The starting design is a nanobody of 122 residues, modelled against a 5-hydroxyisourate hydrolase from the Terrabacteria group. It sits across strands and neighbouring loops of the enzyme, using all three CDRs and part of its framework. Every structure and binding effect described here comes from evaluating computer models, and none has been measured.

Target sequence: MARATLSTHVLDTTNGVPAVGVEVALYSNGTLAAKGTTGTDGRVARLGEDHEPGTYRLVFDVGGYFRSRQLDTFFGSVTLEVRLRDGHQHIPLLVSRYGVVSYLGS

Starting nanobody: DVQLVESGGGLVQAGGSLRLSCAASGFTFSSQDMYWGRQAPGKGREWVSGIYIVGGIKAYASSVKGRFTISRDNAKNTLYLQMNNLKPEDTALYYCARDGDYYSPDGDPYYWGQGTQVTVSS

Here is the predicted structure of the unmutated complex.
Amino acid sequence: MARATLSTHVLDTTNGVPAVGVEVALYSNGTLAAKGTTGTDGRVARLGEDHEPGTYRLVFDVGGYFRSRQLDTFFGSVTLEVRLRDGHQHIPLLVSRYGVVSYLGS
Amino acid sequence: DVQLVESGGGLVQAGGSLRLSCAASGFTFSSQDMYWGRQAPGKGREWVSGIYIVGGIKAYASSVKGRFTISRDNAKNTLYLQMNNLKPEDTALYYCARDGDYYSPDGDPYYWGQGTQVTVSS
Repeated sequence: MARATLSTHVLDTTNGVPAVGVEVALYSNGTLAAKGTTGTDGRVARLGEDHEPGTYRLVFDVGGYFRSRQLDTFFGSVTLEVRLRDGHQHIPLLVSRYGVVSYLGS
Repeated sequence: DVQLVESGGGLVQAGGSLRLSCAASGFTFSSQDMYWGRQAPGKGREWVSGIYIVGGIKAYASSVKGRFTISRDNAKNTLYLQMNNLKPEDTALYYCARDGDYYSPDGDPYYWGQGTQVTVSS
């Protein structure tokens, strides 16, 4: 049985801190599959339950995060189209007011 | 097998400095985001700092930013934490960590080392 799991870690590179309180949503074909909010270490350790492998859209409310801190940002949200595979995928997001980097973690 | 072995802890006066080291083995060190955490008596474990493989980016908990510096030496498979201007509230067991895998018991997102004790006297 192929089962995919997903975690993320959001870092605020403008301030050099974990990005706490970032809303994160996972969509399958436009339907919400899971959502979570980053904790004190900037992590959503498990976004939802097990998912079927396939293509998903992972959405981070970066604009909401910076707005709550009264900081300007270029971004409203950041969306990654990802292919979840059997097993666990960790997808960090390093975000500043004007830049973003994401990668597949280990 | 993954091993993370911390050293460099000790007793230090407030305002002093210490440098912690973490020797890593059993995995490709240069490919891993690495972290420091700490646990004060009677408290939960707190994330302290991280160093990220993309861009050499570093991050710190607000309570230590400006005083602590994380670094790594990939040739030596070693992670460091330089701690300056230490305060009594920095007293804790300090742990080196990497990201955990999905199969970790209890869903812990980190693999932790054994820790090294830092005690800051007033």

Residues are numbered sequentially along each chain, without an antibody numbering scheme. In CDR1, binder Q32 and D33 hydrogen bond to target S106 and Y103, respectively, and binder Y35 rests against target H9. CDR2 lays a largely nonpolar surface over target H9, L11, T13, V17, V101 and Y103. From the framework, W47 covers target P18 and D41, and the backbone of Y60 pairs with that of target G16. In CDR3, D99 forms a salt bridge with target R43, and Y110 hydrogen bonds to target D41. This design is the first baseline, and any variant that improves on the baseline takes its place.

The first variant changes V to W at position 54, in CDR2, and is predicted to bind worse. The valine lies against target V101 and Y103, whereas the tryptophan variant cannot be placed reliably on the target. The larger ring may be hard to accommodate in this particular background, but there are no dependable new contacts to show why. Valine stays.

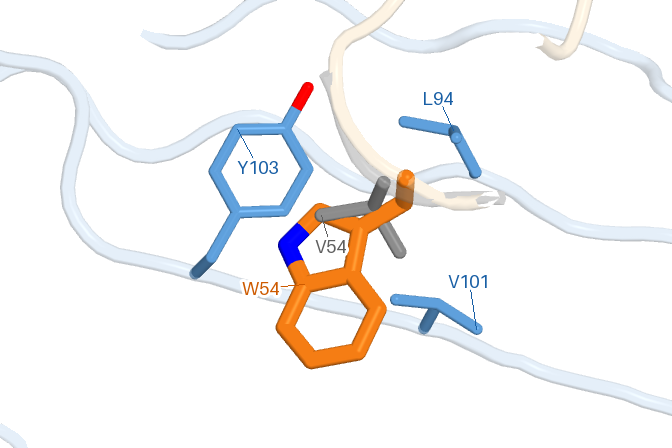
V to W at binder position 54 beside target L94, V101 and Y103, with the old side chain in gray, the new one in orange and target residues in blue. In every panel, a dashed line is a polar contact in that particular model; only those that persist from model to model count as bonds in the text.

Changing P to G at position 109, in CDR3, is computed to be favorable. Proline leans on target A45, while glycine makes a backbone hydrogen bond to target R43. Elsewhere in the loop, binder D99 gains contact and a hydrogen bond with target H90, and binder D101 meets target H88. Removing the proline ring probably gives the loop the room and freedom to settle closer. The variant with G109 becomes the baseline.

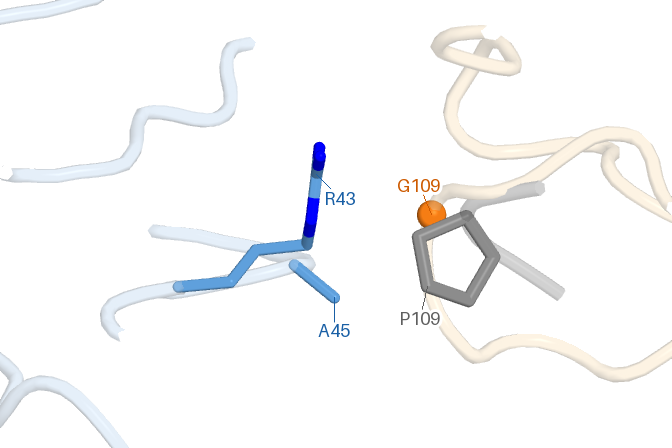
P to G at binder position 109, with target R43 and A45.

The next variant combines Y to W at position 35, R to L at position 98, Y to F at position 102 and G to T at position 109, and is predicted to weaken binding greatly. In the baseline, binder Y35 hydrogen bonds to target H9 and R43, and binder Y102 to target R46, while binder R98 only grazes target S106. The edits remove both tyrosine hydroxyls and put a branched residue where glycine approaches target R43. No trustworthy pose emerges, and the loss cannot be assigned to any one edit.

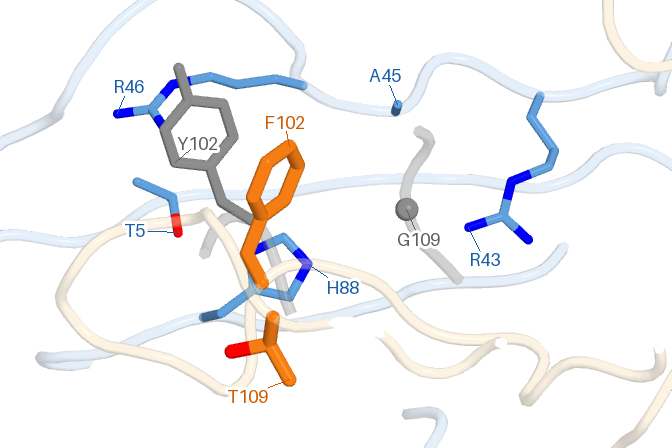
Y to F at binder position 102 and G to T at position 109, with target T5, R43, A45, R46 and H88.

An edit of Y to V at position 103 of the binder, in CDR3, is predicted to be neutral. The tyrosine has no consistent partner, whereas valine touches target H88 and makes a backbone hydrogen bond to target R46. However, binder D101 and Y102 lose their packing against target H88. The gains and losses appear to cancel, and the baseline is unchanged.

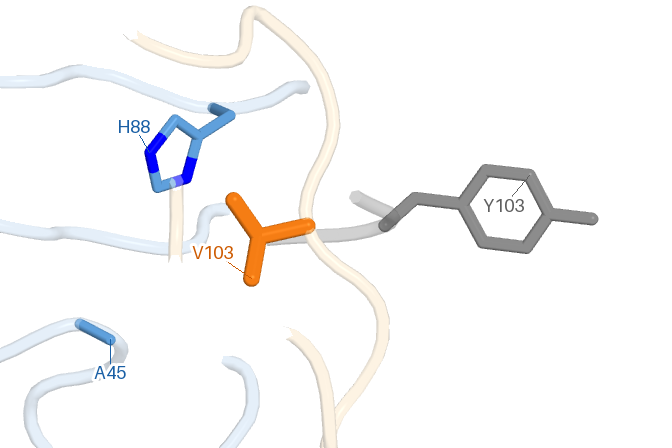
Y to V at binder position 103, with target A45 and H88.

Taken together, D to P at position 33, Y to L at position 35, R to S at position 98 and Y to R at position 102 are expected to hurt badly. Proline and leucine cannot reproduce the side-chain hydrogen bonds that CDR1 makes to target Y103, H9 and R43. The new arginine would also bring positive charge near target R46. Any of these could matter, but the variant has no reliable pose and the effects cannot be separated.

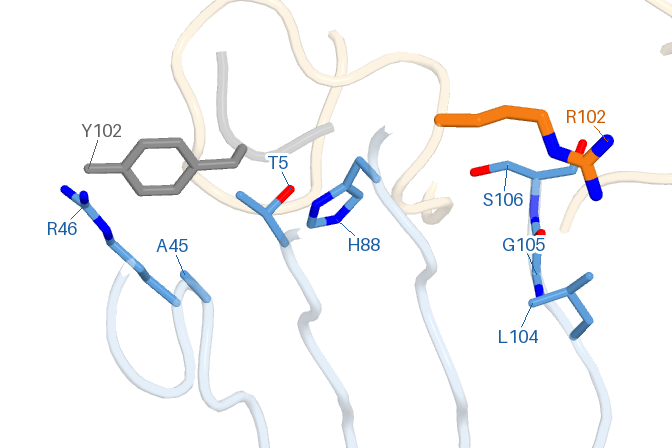
Y to R at binder position 102, with the variant laid onto the baseline pose near target T5, A45, R46, H88 and S106.

On its own, G to R at position 109 is predicted to be strongly deleterious. Glycine holds the binder backbone close to target R43, and with arginine the complex no longer adopts a convincing arrangement. Crowding is a plausible cause, perhaps compounded by repulsion from target R43 and R46. Glycine is retained.

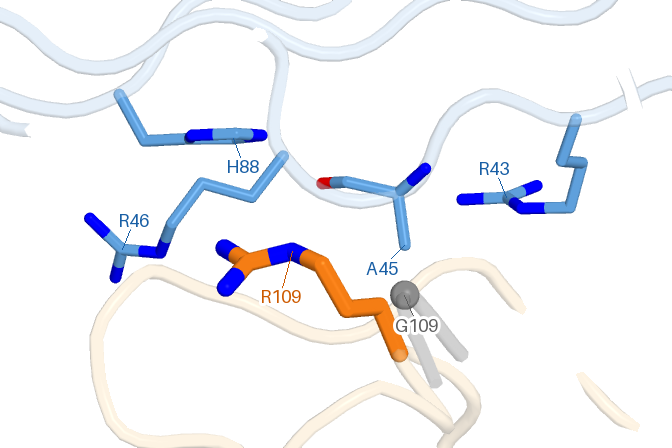
G to R at binder position 109, with target R43, A45, R46 and H88.

The variant with R to Y at position 98, at the base of CDR3, is predicted to bind much worse. Arginine only brushes target S106 and tyrosine finds no lasting partner, so the contacts do not explain a loss this large. The arginine may instead support the shape of the binder's own loop.

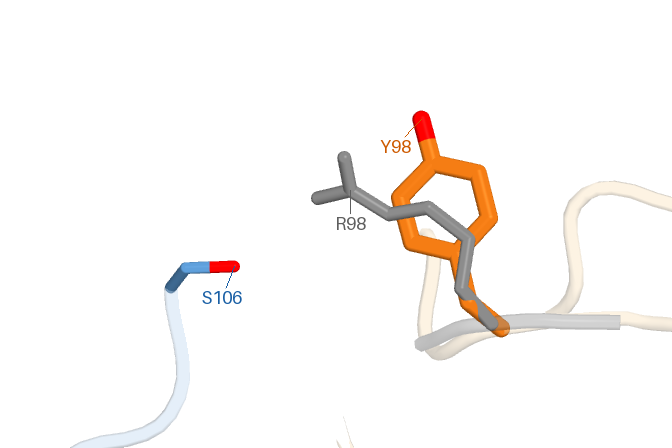
R to Y at binder position 98, with target S106.

In CDR1, D to S at position 33 is computed to be highly unfavorable. Aspartate both hydrogen bonds to target Y103 and lies against it, while serine keeps the bond but loses the packing. A carboxylate is generally a stronger acceptor than a hydroxyl and reaches farther here. Keeping a hydrogen bond therefore seems insufficient when its charge and surrounding fit change.

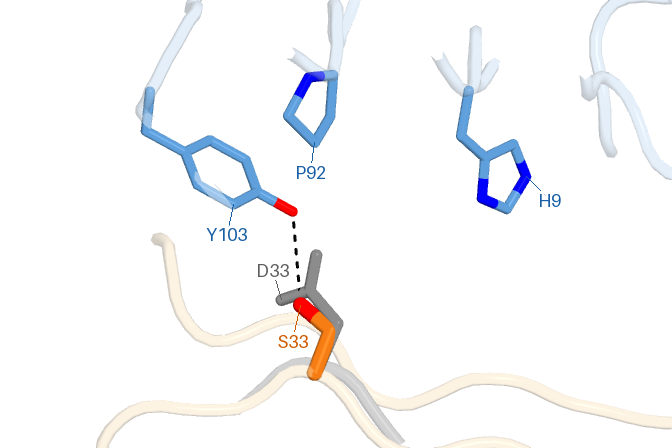
D to S at binder position 33, with target H9, P92 and Y103.

Changing V to M at position 54 is predicted to weaken binding. Methionine covers the same target L94, V101 and Y103 that valine does in this baseline, and the hydrogen bond from binder D99 to target H90 disappears. The flexible chain may pay a cost for becoming ordered without reaching any new partner. The edit is dropped.

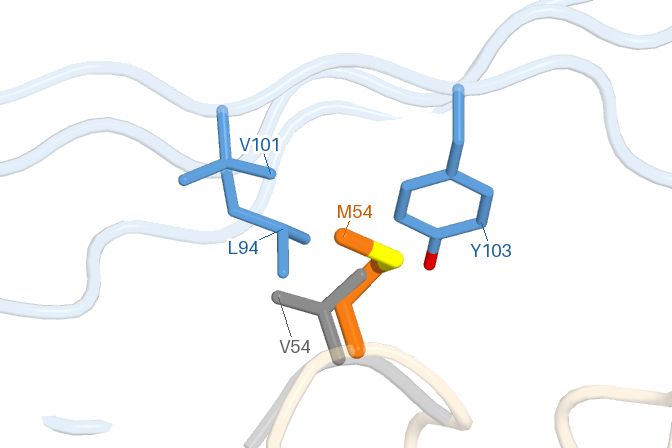
V to M at binder position 54, with target L94, V101 and Y103.

Also in CDR2, Y to F at position 52 is expected to help. Tyrosine contacts target H9, L11 and L94, and phenylalanine keeps H9 and L11, so added contact does not account for the gain. The tyrosine hydroxyl has no hydrogen bond to the target, and removing it may avoid the cost of burying an unpaired polar group beside leucines. F52 joins G109 in the baseline.

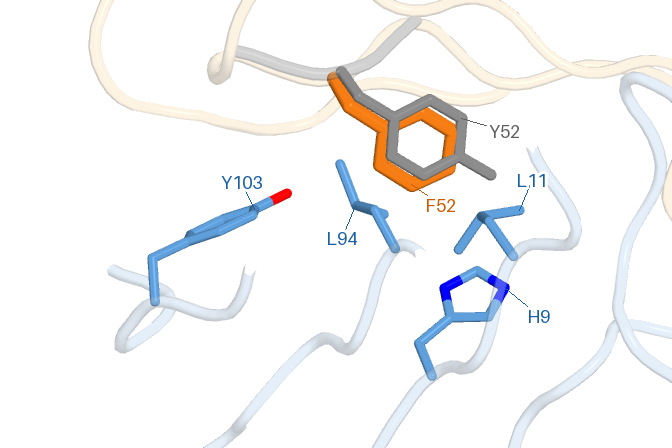
Y to F at binder position 52, with target H9, L11, L94 and Y103.

Repeated on this baseline, V to W at position 54 is predicted to leave binding about the same. Tryptophan now sits against target L94, V101 and Y103, just as valine does. The patch can apparently accept a large ring, and the contrast with the first variant suggests that the effect depends on the surrounding sequence. The baseline keeps valine.

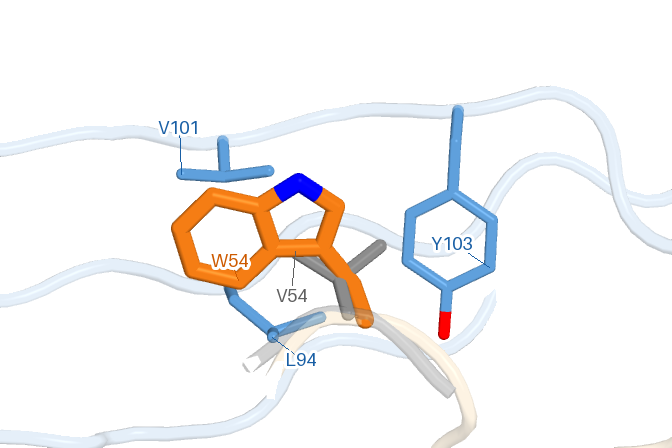
V to W at binder position 54, shown against target L94, V101 and Y103.

A variant carrying D to W at position 33, Y to T at position 35, A to D at position 59 and D to Q at position 99 is predicted to bind far worse. In the baseline, binder D33 hydrogen bonds to target Y103, binder Y35 and D99 hold target R43 through a hydrogen bond and a salt bridge, and binder A59 rests on target V17. Glutamine lacks the charge for that salt bridge, the CDR1 edits greatly alter side-chain size, and the new aspartate would face a nonpolar patch. Each could contribute, but the modelled pose is too uncertain to read and no single edit can be blamed. The baseline stands.

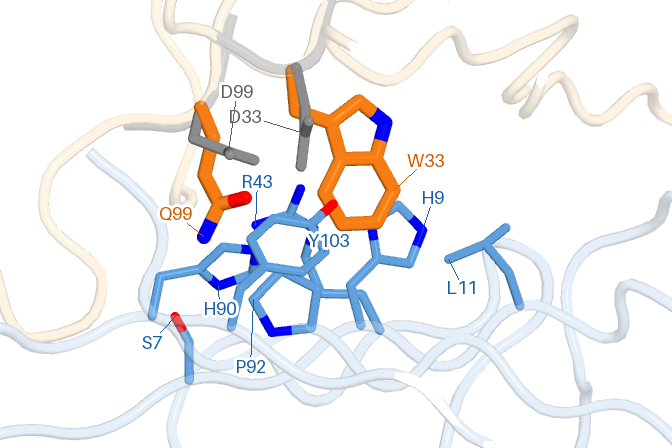
D to W at binder position 33 and D to Q at position 99, with the variant laid onto the baseline pose near target H9, R43, H90, P92 and Y103.

An edit of S to K at position 31, in CDR1, is computed to be neutral. Both residues hydrogen bond to target S106 through the binder backbone, which probably explains why the side chain matters little. The edit is not carried forward.

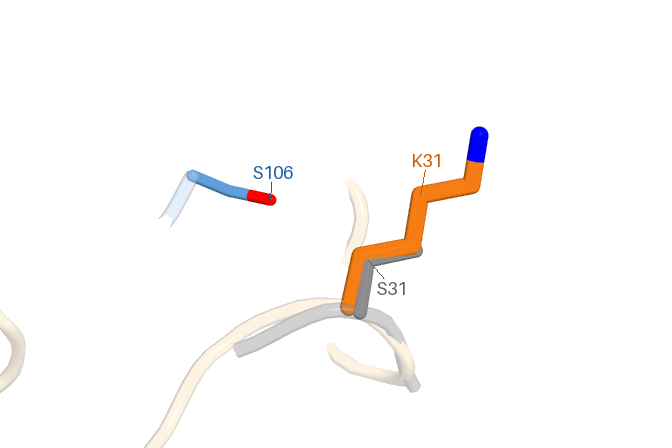
S to K at binder position 31, with target S106.

In CDR3, S to D at position 104 is expected to make little difference. Serine has no regular contact, and aspartate only skims target R46, without forming a salt bridge. Packing against that arginine passes from binder Y102 to binder Y103, apparently an even exchange. Serine stays.

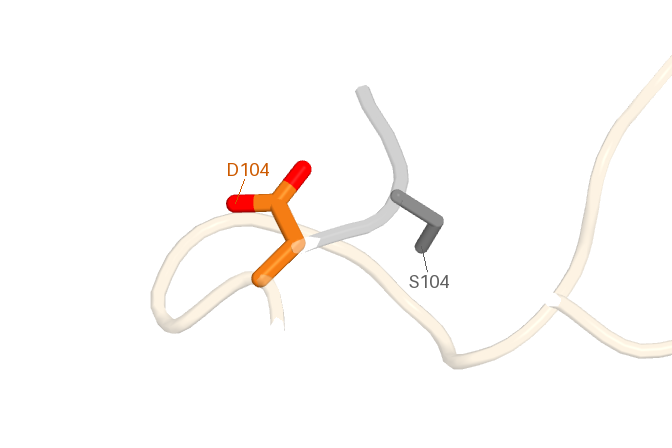
S to D at binder position 104, with the old binder laid onto the new pose and no target residue close enough to be drawn.

A further variant joins V to W at position 54, A to V at position 59, G to A at position 100 and Y to V at position 103, and is predicted to strengthen binding. Binder A59 reaches only target V17, whereas valine spreads across target L11, G16, V17 and P18. Binder W54 keeps the existing hydrophobic partners, and A100 lightly touches target H88 and S106. Binder V103 meets target A45 and H88 and makes a backbone hydrogen bond to target R46. Binder P105 replaces Y102 against that arginine, and binder S31 loses its bond to target S106.

The fuller nonpolar fit at position 59 is an attractive explanation, since the edits at 54 and 103 bring no gain singly. No variant isolates it, however, and the edits may cooperate. All four enter the baseline.

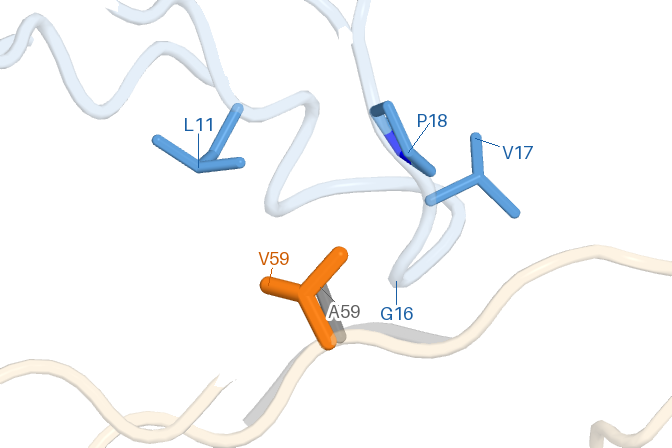
A to V at binder position 59, with target L11, G16, V17 and P18.

Changing G to M at position 109 is computed to be very unfavorable. Methionine preserves the backbone hydrogen bond to target R43 and adds contact with target A45 and H88. Binder V103 gains packing against target T5 and R46 but loses its backbone bond to R46. Binder P105 also leaves that arginine, and binder D99 loses its hydrogen bond to target H90. A side chain here seems to displace the rest of the loop, at a cost that the new packing does not repay.

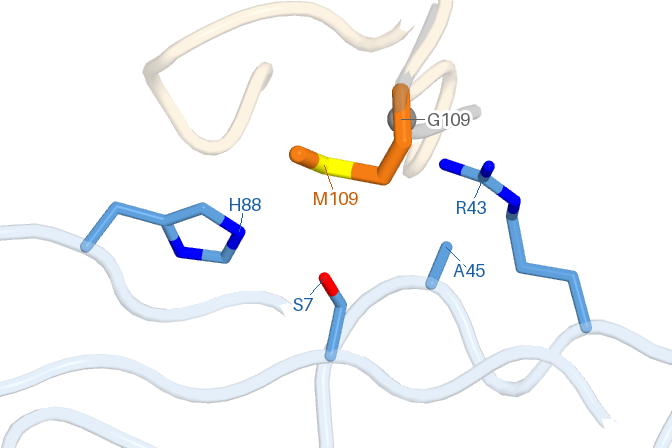
G to M at binder position 109, with target S7, R43, A45 and H88.

The best design overall carries F52, W54, V59, A100, V103 and G109. It is predicted to bind far better than the starting nanobody, and its interface is modelled with confidence.

Final nanobody: DVQLVESGGGLVQAGGSLRLSCAASGFTFSSQDMYWGRQAPGKGREWVSGIFIWGGIKVYASSVKGRFTISRDNAKNTLYLQMNNLKPEDTALYYCARDADYVSPDGDGYYWGQGTQVTVSS

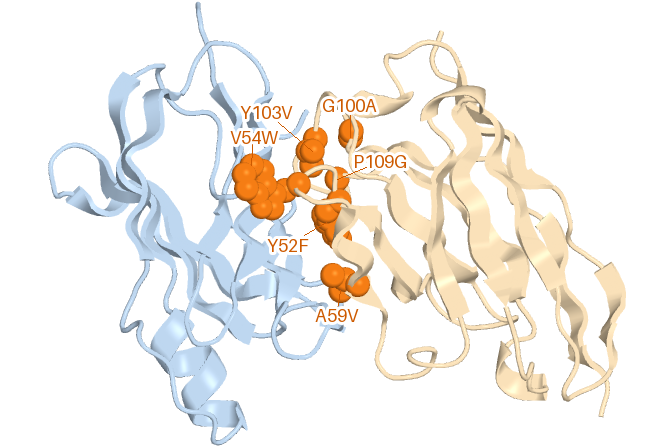
The whole final complex, with the target in pale blue, the binder in pale orange and side chains that differ from the start as orange spheres.

Against this target, the predictions favor a nonpolar CDR2 face beside a closely fitted polar network. On the nonpolar side, they prefer phenylalanine to tyrosine at binder position 52, over target H9 and L11. Position 54 accepts valine or, in a suitable background, tryptophan against target L94, V101 and Y103, while methionine fares worse. Valines at binder positions 59 and 103 belong to the best combination, and framework W47 and the Y60 backbone extend the interface over target P18 and G16.

On the polar side, the predictions favor aspartate at binder position 33 for target Y103. The best model also surrounds target R43 with the tyrosines at binder positions 35 and 110, the carboxylate of D99 and the backbone of G109. Positions 31 and 104 appear tolerant of the charged residues tried. The changes to avoid are those predicted to disturb this arrangement: adding a side chain at position 109, shortening D33 to serine, exchanging R98 for tyrosine despite its slight contact, or replacing several hydrogen-bonding residues at once.